Researcher: The surface this antibody Fv covers is a patch of helices and loops on a bacterial protein-tyrosine-phosphatase.

Target: MKKILFVCHGNICRSAMAEFIMKDLVKKEGMEDQFYIESAATSTEEIGNDIYPPAKQKLREKGVPFTRHYARQVTKKDYKLFDVILLMDANNQRNIKHIIPNNPDHKIHLLLDGKNIADPWYTDDFETAYQDILKGCQTWLDRLVWEK

Starting Fv: VH: QVQLQQSDAELVKPGASVKISCKASGYTFSGYYIHWAKQKPEQGLEWIGYIALFRDKIKYNEKFKGKATLTADKSSSTAYMQLNSLTSEDSAVYFCKRNGKGHWGQGTTLTVSS VL: DIQMTQSPASLSVSVGETVTITCRASENIFNELAWYQQKQGKSPQLLVYAADNLMDGVPSRFSGSGSGTQYSLKINSLQSEDFGSYYCQHLSYYPYTFGGGTRLEIK

Backbone model:
């Protein structure tokens, strides 16, 4: 069982999209029982809220199933519970340190190596966010499946 | 094309109330936030609050509680801000704004004349 | 409430010069800071979000930086179309307060 936590600022756009995109990917590969996948926020302002409606629309357009989502903040306990914690951008990297100050097991990474995934809350560009998240999810699924 | 069209400038007497409208077009109105801001010529911008149309939630800056009331009519794609008990300190330009690409209304000038 | 202190209040500079506008927050805002440009008689326009992310269509001579409580907007090689007013706003937690503004005048 591999446990993955996706993290962004508010947990209503990028990390929520990543959760459901990765759930769909592992299901299509016949591996959904090998993964535990959640998402969370660095901030508190959207706690309890569902996926942002334009993000839902993008997921529907791409045929990605999703369920009612409840945004939550990342916790110190999450560091112990999850095998990998995947962030959307450099601002997430800075802000997660206020909750999880150390990364001794090297679990915390960017979803997309060397690149920020732009926040569609500001850009209104949900297509670019989707494509970047999909690419990052595919890359990380390959990494986590191969244990050689 | 996203557009927010605000109601015309208002000239009112102290003690009155005014209701400023913000009519949205070019997007799904009920899927977004509408924020309101106040701008006085020499004092800059103040955030008044927002209405989150997709979950009927309203947040106010504490400074504007009791002064401003935010409402919306989803059937007409129109947001409203009512300002009560007007004084000269309420004379300003008021903007509505959708979250995202910085889509702002054109502004509504309110003049409270003693 | 988080207070935003913006400086300078006004600035007169020549085309081609480099300008730096600063905002200081009364507490950590976790890089949740936006910069706006407002031309006279117009609505504000978003230039930068999350402290250092430039909006599409904004010239590369603009850049945002900072962390914690100290943030800056820099304009390299100022152009005549860059004059106007500039505002920062934090988006860390309610209320989302603005800085006092900077009026940028050419000459």
């Amino acid at each position: 069982m591999k446990k993955i936590l996706f993290v962004c600022h508010g947990n209503i756009c990028r990390s929520a999209m990543a959760e459901f995109i990765m759930k769909d990917l592992v299901k299509k590969e016949g591996m959904e029982d090998q993964f535990y996948i959640e998402s969370a926020a660095t901030s508190t302002e959207e706690i309890g809220n569902d996926i942002y409606p334009p993000a839902k629309q993008k997921l529907r357009e791409k045929g990605v199933p999703f369920t009612r989502h409840y945004a939550r903040q990342v916790t110190k306990k999450d560091y112990k519970l999850f095998d990998v914690i995947l962030l959307m951008d450099a601002n997430n990297q800075r802000n997660i340190k206020h909750i999880i100050p150390n990364n001794p097991d090297h679990k915390i990474h960017l979803l997309l190596d060397g690149k920020n995934i732009a926040d569609p809350w500001y850009t209104d560009d949900f297509e670019t966010a989707y494509q970047d998240i999909l690419k990052g999810c595919q890359t990380w699924l390959d990494r986590l499946v191969w244990e050689k | 094309q996203v557009q927010l069209q605000q109601s015309d400038a208002e000239l009112v007497k102290p003690g009155a109330s005014v209701k400023i409208s913000c009519k949205a077009s070019g997007y799904t109105f009920s899927g977004y936030y509408i924020h309101w801001a106040k701008q006085k010529p020499e004092q800059g911008l103040e955030w008044i609050g927002y209405i989150a149309l997709f979950r009927d939630k309203i947040k106010y800056n504490e400074k504007f509680k009791g002064k401003a009331t935010l409402t919306a009519d989803k059937s007409s794609s129109t947001a409203y801000m009512q300002l009560n008990s007007l004084t000269s300190e309420d004379s300003a330009v008021y903007f509505c704004k959708r979250n995202g690409k910085g889509h702002w209304g054109q502004g509504t000038t309110l003049t409270v004349s003693s | 409430d988080i207070q935003m202190t913006q400086s300078p209040a006004s600035l007169s500079v020549s085309v081609g010069e480099t300008v730096t506008i600063t905002c200081r927050a009364s507490e950590n805002i976790f890089n949740e800071l936006a910069w706006y440009q407002q031309k006279q008689g117009k609505s504000p326009q978003l230039l930068v979000y999350a402290a250092d992310n430039l909006m599409d269509g904004v010239p590369s001579r603009f850049s945002g930086s900072g962390s914690g409580t100290q943030y800056s907007l820099k304009i390299n090689s100022l152009q005549s179309e860059d004059f106007g007013s500039y505002y920062c706003q934090h988006l860390s937690y309610y209320p989302y307060t603005f800085g006092g503004g900077t009026r940028l005048e050419i000459k």

Modeller: Every structure and outcome here is computed, and none is measured. Numbering runs sequentially along each chain, not by an antibody scheme. Binder residues are marked heavy or light; the rest are the target's.

Researcher: Does light N31Q with light S92E give better affinity than the starting baseline has?

Modeller: No, far poorer predicted affinity. Light N31 in CDR-L1 rests against target R94, while light S92 in CDR-L3 grazes E45. A glutamate there might repel E45, but the design has no reliable pose to confirm it.

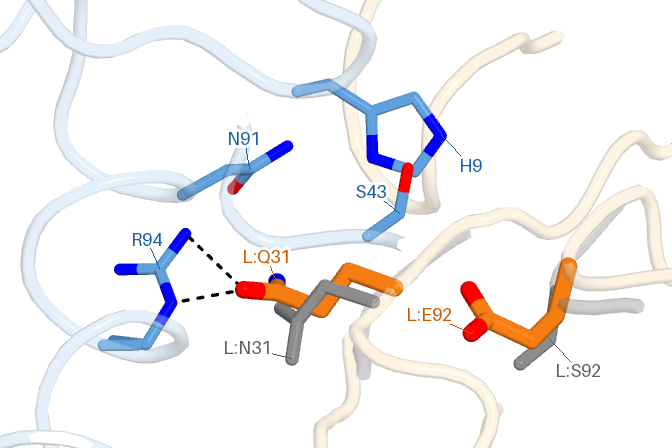
Light N31Q and S92E, old side chains gray and new orange, with target H9, S43, N91 and R94 in blue. Here and below, any dashes link polar atoms that lie close in one sampled model; a bond that most other predictions lack is treated as absent in the text.

Researcher: Do heavy F54T and N99S make the antibody less effective at binding?

Modeller: Yes, far less effective in the prediction, with no dependable placement. Heavy F54 in CDR-H2 lies against target Y52 and P53; heavy N99 in CDR-H3 hydrogen-bonds to Y52 and contacts W121. Smaller side chains may leave those rings uncovered.

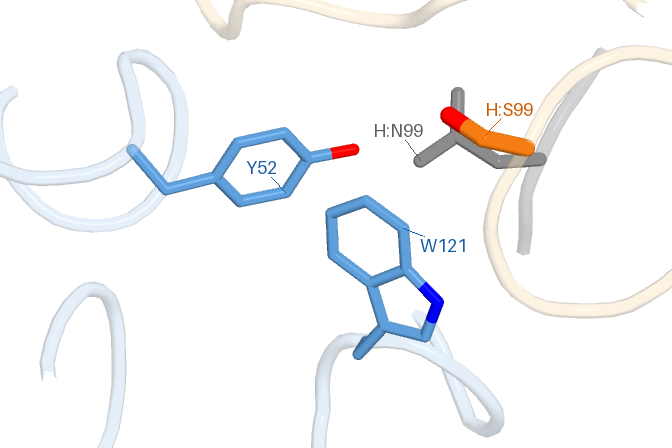
Heavy N99S with target Y52 and W121.

Researcher: Can heavy I58T with light S92G out-bind the baseline?

Modeller: No, it is predicted to fall short, and its pose is uncertain. Heavy I58 in CDR-H2 has no lasting target contact and light S92 only brushes E45, so the contacts don't explain this.

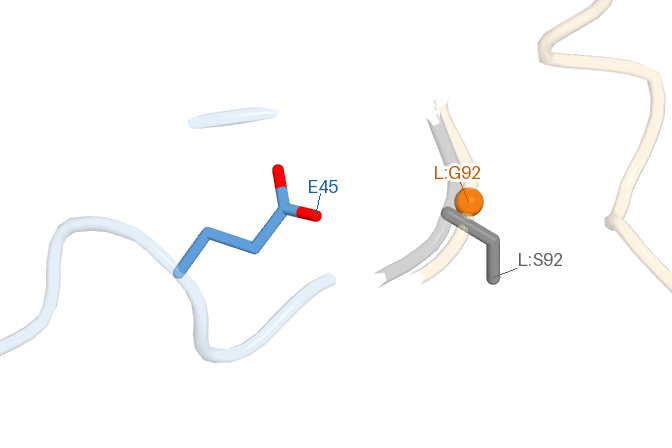
Light S92G with target E45.

Researcher: Does binding rise after heavy Y32F and light Y49N?

Modeller: No, predicted binding falls steeply, leaving no trustworthy pose. Heavy Y32 in CDR-H1 sits against target Y52 and P54. Light Y49, in the framework, hydrogen-bonds to the D119 backbone and covers Y122 and T123. Losing that ring seems more disruptive than losing a hydroxyl, though neither substitution is isolated.

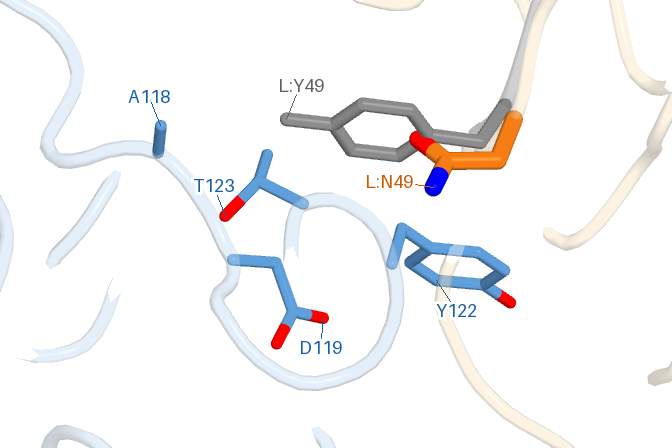
Light Y49N with target A118, D119, Y122 and T123.

Researcher: Consider light F30D and N31G. Do they raise, lower or preserve binding?

Modeller: They roughly preserve modelled binding, so the baseline stays. In CDR-L1, light D30 keeps the backbone hydrogen bond and packing with target N95, and trades the phenylalanine's packing against H98 for a hydrogen bond. Light G31 gives up R94 and just skims N91. This polar helix seems to accept different chemistries.

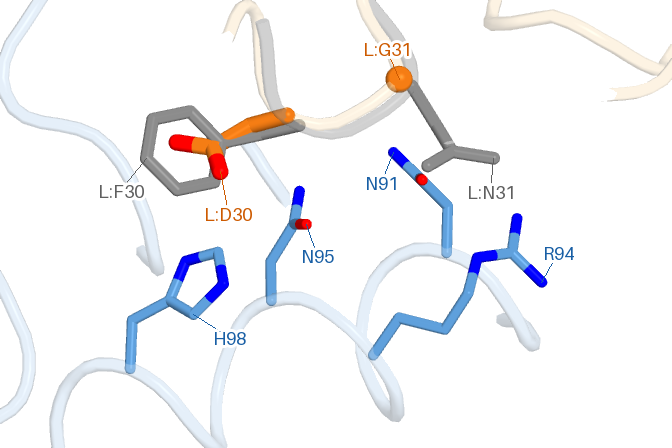
Light F30D and N31G with target N91, R94, N95 and H98.

Researcher: Evaluate the effect of heavy R98D and G100W on affinity.

Modeller: Computed affinity decreases greatly, and no clear pose emerges. In CDR-H3, heavy R98 forms a salt bridge with target D124, which aspartate would probably repel. Heavy G100 lightly touches W121, Y122 and D124, where tryptophan may not fit.

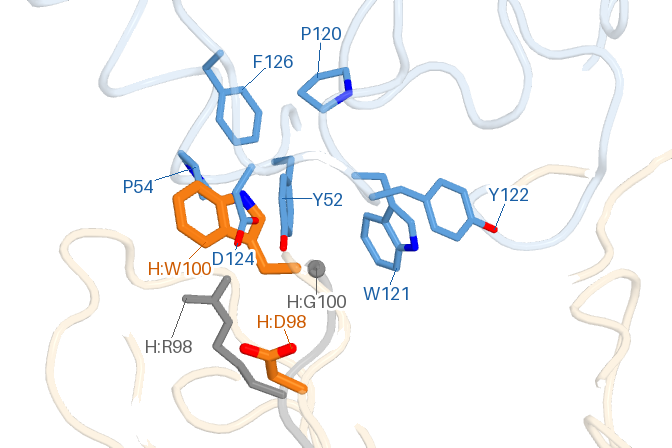
Heavy R98D and G100W with target residues including W121, Y122 and D124.

Researcher: Do light N28H and Y49N give better affinity than the baseline has?

Modeller: No, much poorer predicted affinity, without a reliable pose. Light N28 in CDR-L1 hardly reaches target H98, so suspicion falls again on losing the light Y49 ring beside Y122 and T123.

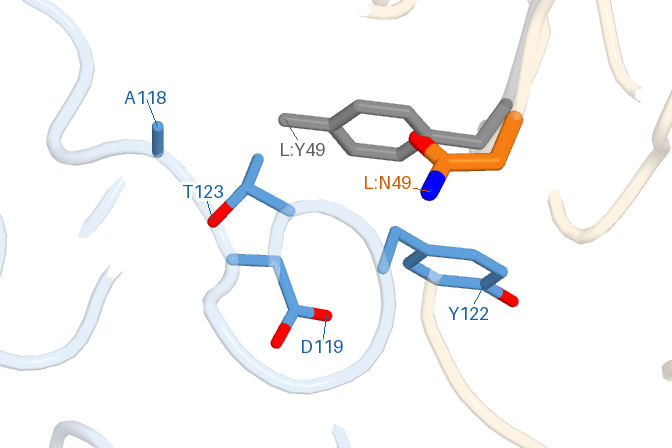
Light Y49N beside target A118, D119, Y122 and T123.

Researcher: Do heavy N99L and light M55L render the antibody less effective?

Modeller: No, far more effective at binding, as modelled, and this becomes the baseline. Heavy L99 loses the hydrogen bond to target Y52 but stays against W121. In CDR-L2, light M55 only grazes Y122, whereas leucine settles against T123. Elsewhere, heavy R55 gains a hydrogen bond to the D50 backbone and light L46 meets Y122, while heavy K101 loses packing with D124, as light F30 does with N95. A snugger fit around Y122 and T123 may help, but neither substitution can take sole credit.

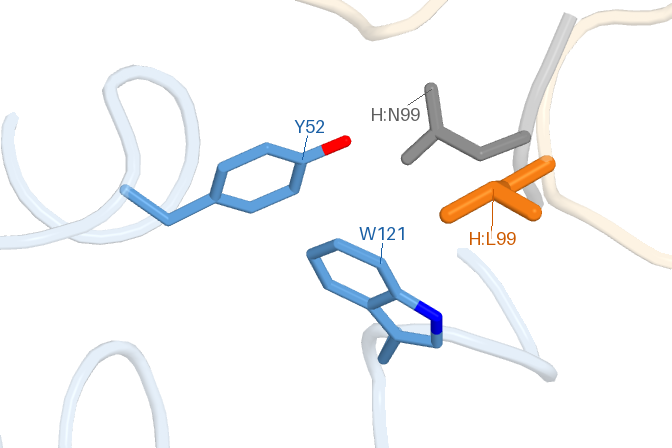
Heavy N99L with target Y52 and W121.

Researcher: Can heavy G31W with light E32M out-bind that baseline?

Modeller: Yes, it is predicted to, and both carry forward. Heavy G31 in CDR-H1 scarcely reaches the target, whereas tryptophan spreads over P53, P54 and Q57; prolines often suit aromatic rings. Light M32 in CDR-L1 stays against H9 but loses the glutamate's hydrogen bonds to H9 and N91. Light L46 also leaves Y122, and light D56 nears the like-charged target D125. The added packing plausibly outweighs these costs.

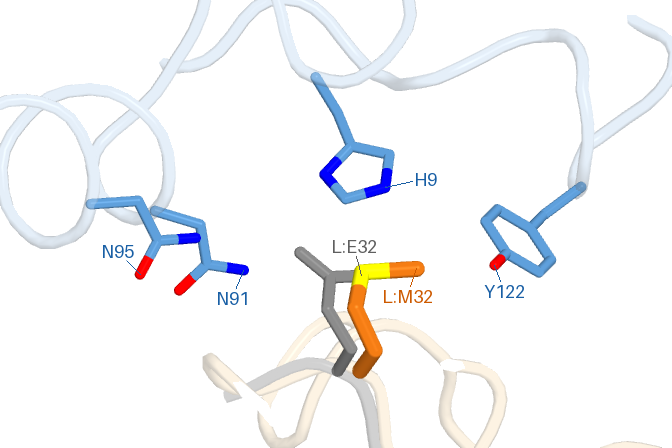
Light E32M with target H9, N91, N95 and Y122.

Researcher: Determine whether binding rises after light Y49R and Y94R.

Modeller: No, expected binding falls sharply, and the placement is unresolved. Light Y94 in CDR-L3 has no stable contact, but light Y49 lies along target D119, Y122 and T123. Flexible, charged arginine may be a poor stand-in for that ring.

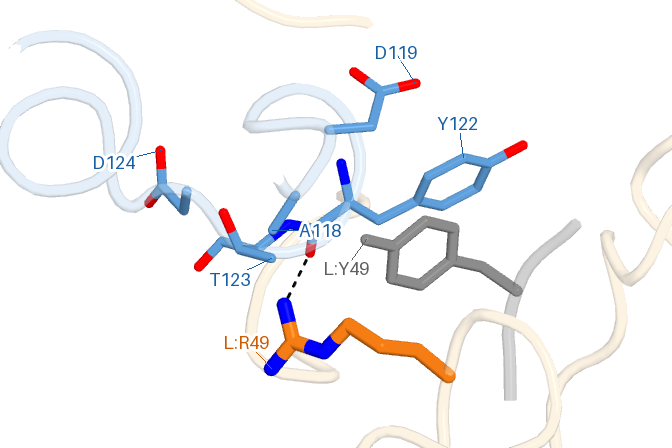
Light Y49R with target A118, D119, Y122, T123 and D124.

Researcher: Consider heavy Y33H and R98G. Do they raise, lower or preserve binding?

Modeller: They lower it, by prediction. In CDR-H1, heavy Y33 leans on target Y52, while histidine meets W121 instead. Heavy G98 loses the salt bridge to D124. Heavy L99 shifts from W121 to D124, and the backbones of heavy G100 and K101 hydrogen-bond to D124, apparently without making up the loss.

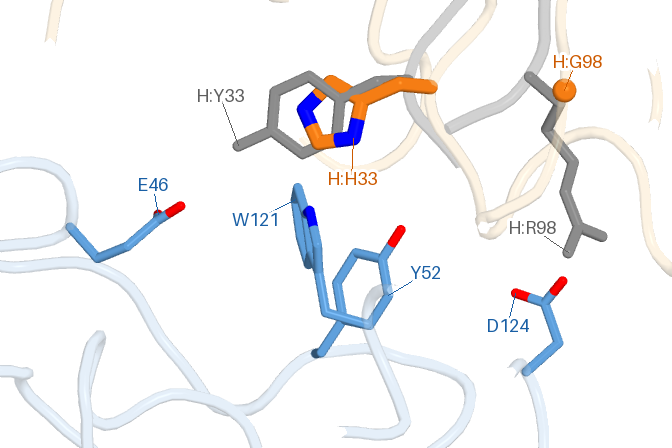
Heavy Y33H and R98G with target E46, Y52, W121 and D124.

Researcher: How do heavy W31Y and light Y49H affect affinity?

Modeller: Predicted affinity decreases greatly, with no credible pose. Both positions stay aromatic, but tyrosine may cover target P53, P54 and Q57 less fully, and histidine may be too short to reach the D119 backbone.

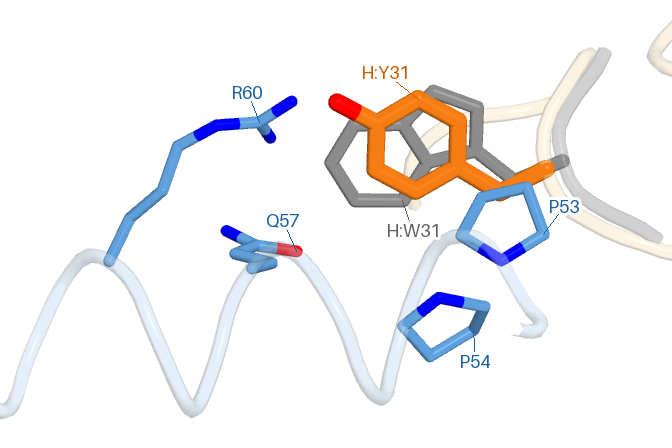
Heavy W31Y with target P53, P54, Q57 and R60.

Researcher: Do heavy L99N and light Y93R give better affinity than the baseline has?

Modeller: Yes, better predicted affinity, and both are kept. Heavy N99 regains its hydrogen bond to target Y52 and still contacts W121, though heavy Y33 comes off Y52. In CDR-L3, light Y93 has no steady contact, while arginine just reaches E45, perhaps adding charge attraction. Since this reverses heavy N99L, the earlier gain may owe more to light M55L, but the pairings leave that open.

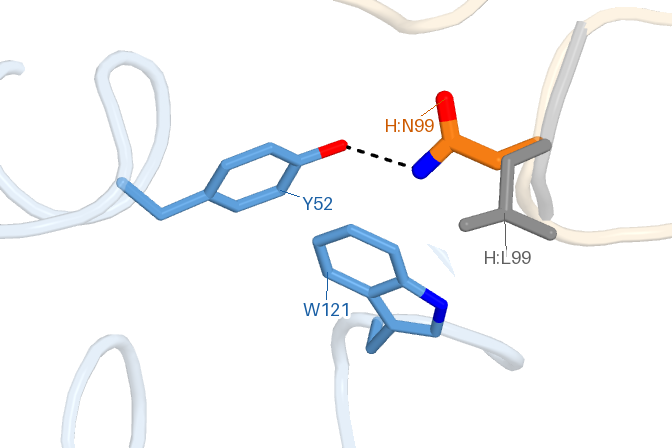
Heavy L99N with target Y52 and W121.

Researcher: Do heavy W31N and R55D make binding less effective?

Modeller: Yes, far less effective, as computed. Heavy N31 still contacts target P53 and P54, and hydrogen-bonds to Q57. In CDR-H2, heavy D55 loses the arginine's salt bridge to E46, packing with N49 and hydrogen bond to the D50 backbone. Heavy F54 also loses packing with Y52, and light Y49 with D119. Reversing the charge beside an acidic loop is the likelier cause.

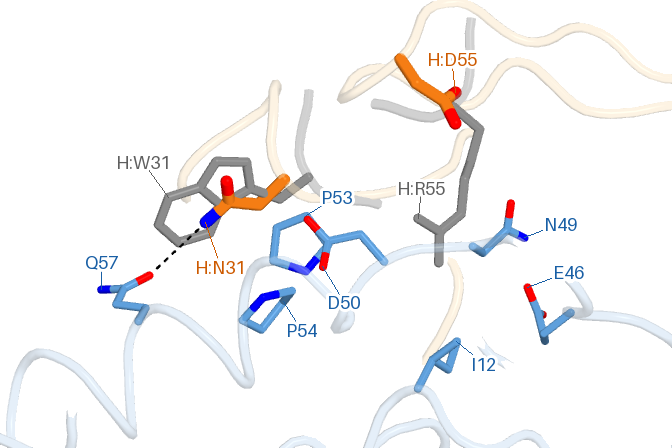
Heavy W31N and R55D with target E46, N49, D50, P53, P54 and Q57.

Researcher: Can heavy G100I with light S92T out-bind the baseline?

Modeller: No, it is expected to fall far short. Light T92 brushes target E45 just as serine does. Heavy I100 presses against Y122, and heavy K101 engages T123 but loses its backbone hydrogen bond with Y122. Heavy N99 comes off W121, and heavy Y32 off Y52. Bulk in place of glycine seems to displace the loop.

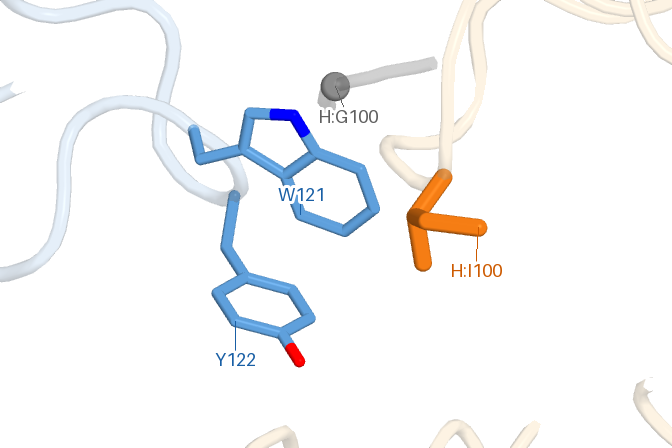
Heavy G100I with target W121 and Y122.

Researcher: Which design is best overall?

Modeller: The one carrying heavy G31W and light E32M, M55L and Y93R, with heavy N99 restored. It is predicted to bind far better than the start, and its interface is modelled with confidence.

Final Fv: VH: QVQLQQSDAELVKPGASVKISCKASGYTFSWYYIHWAKQKPEQGLEWIGYIALFRDKIKYNEKFKGKATLTADKSSSTAYMQLNSLTSEDSAVYFCKRNGKGHWGQGTTLTVSS VL: DIQMTQSPASLSVSVGETVTITCRASENIFNMLAWYQQKQGKSPQLLVYAADNLLDGVPSRFSGSGSGTQYSLKINSLQSEDFGSYYCQHLSRYPYTFGGGTRLEIK

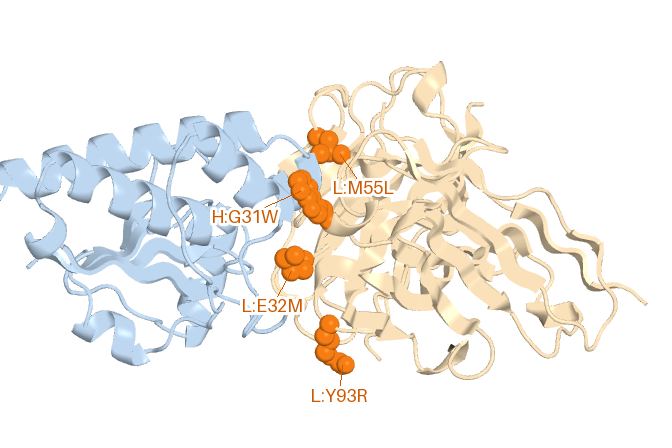
The whole final complex, target pale blue and binder pale orange, with side chains that differ from the start as orange spheres.

Researcher: What does this target want from a binder?

Modeller: The predictions favor aromatic rings at heavy 31, 32 and 54 over target Y52, P53 and P54, and arginines at heavy 55 and 98 facing E46 and D124. Along the target stretch from D119 to T123, they favor tyrosine at light 49, leucine at light 55 and glycine at heavy 100, which seems to let the heavy K101 backbone pair with Y122. Heavy 99 can meet W121 as asparagine or leucine, and light 30 to 32 allow some variation.

They disfavor acids in place of those arginines, bulk at heavy 100, and asparagine, arginine or histidine at light 49. Every design that shrinks heavy W31 or alters light S92 also fares worse. Because all substitutions come in pairs, each single-position preference remains an inference.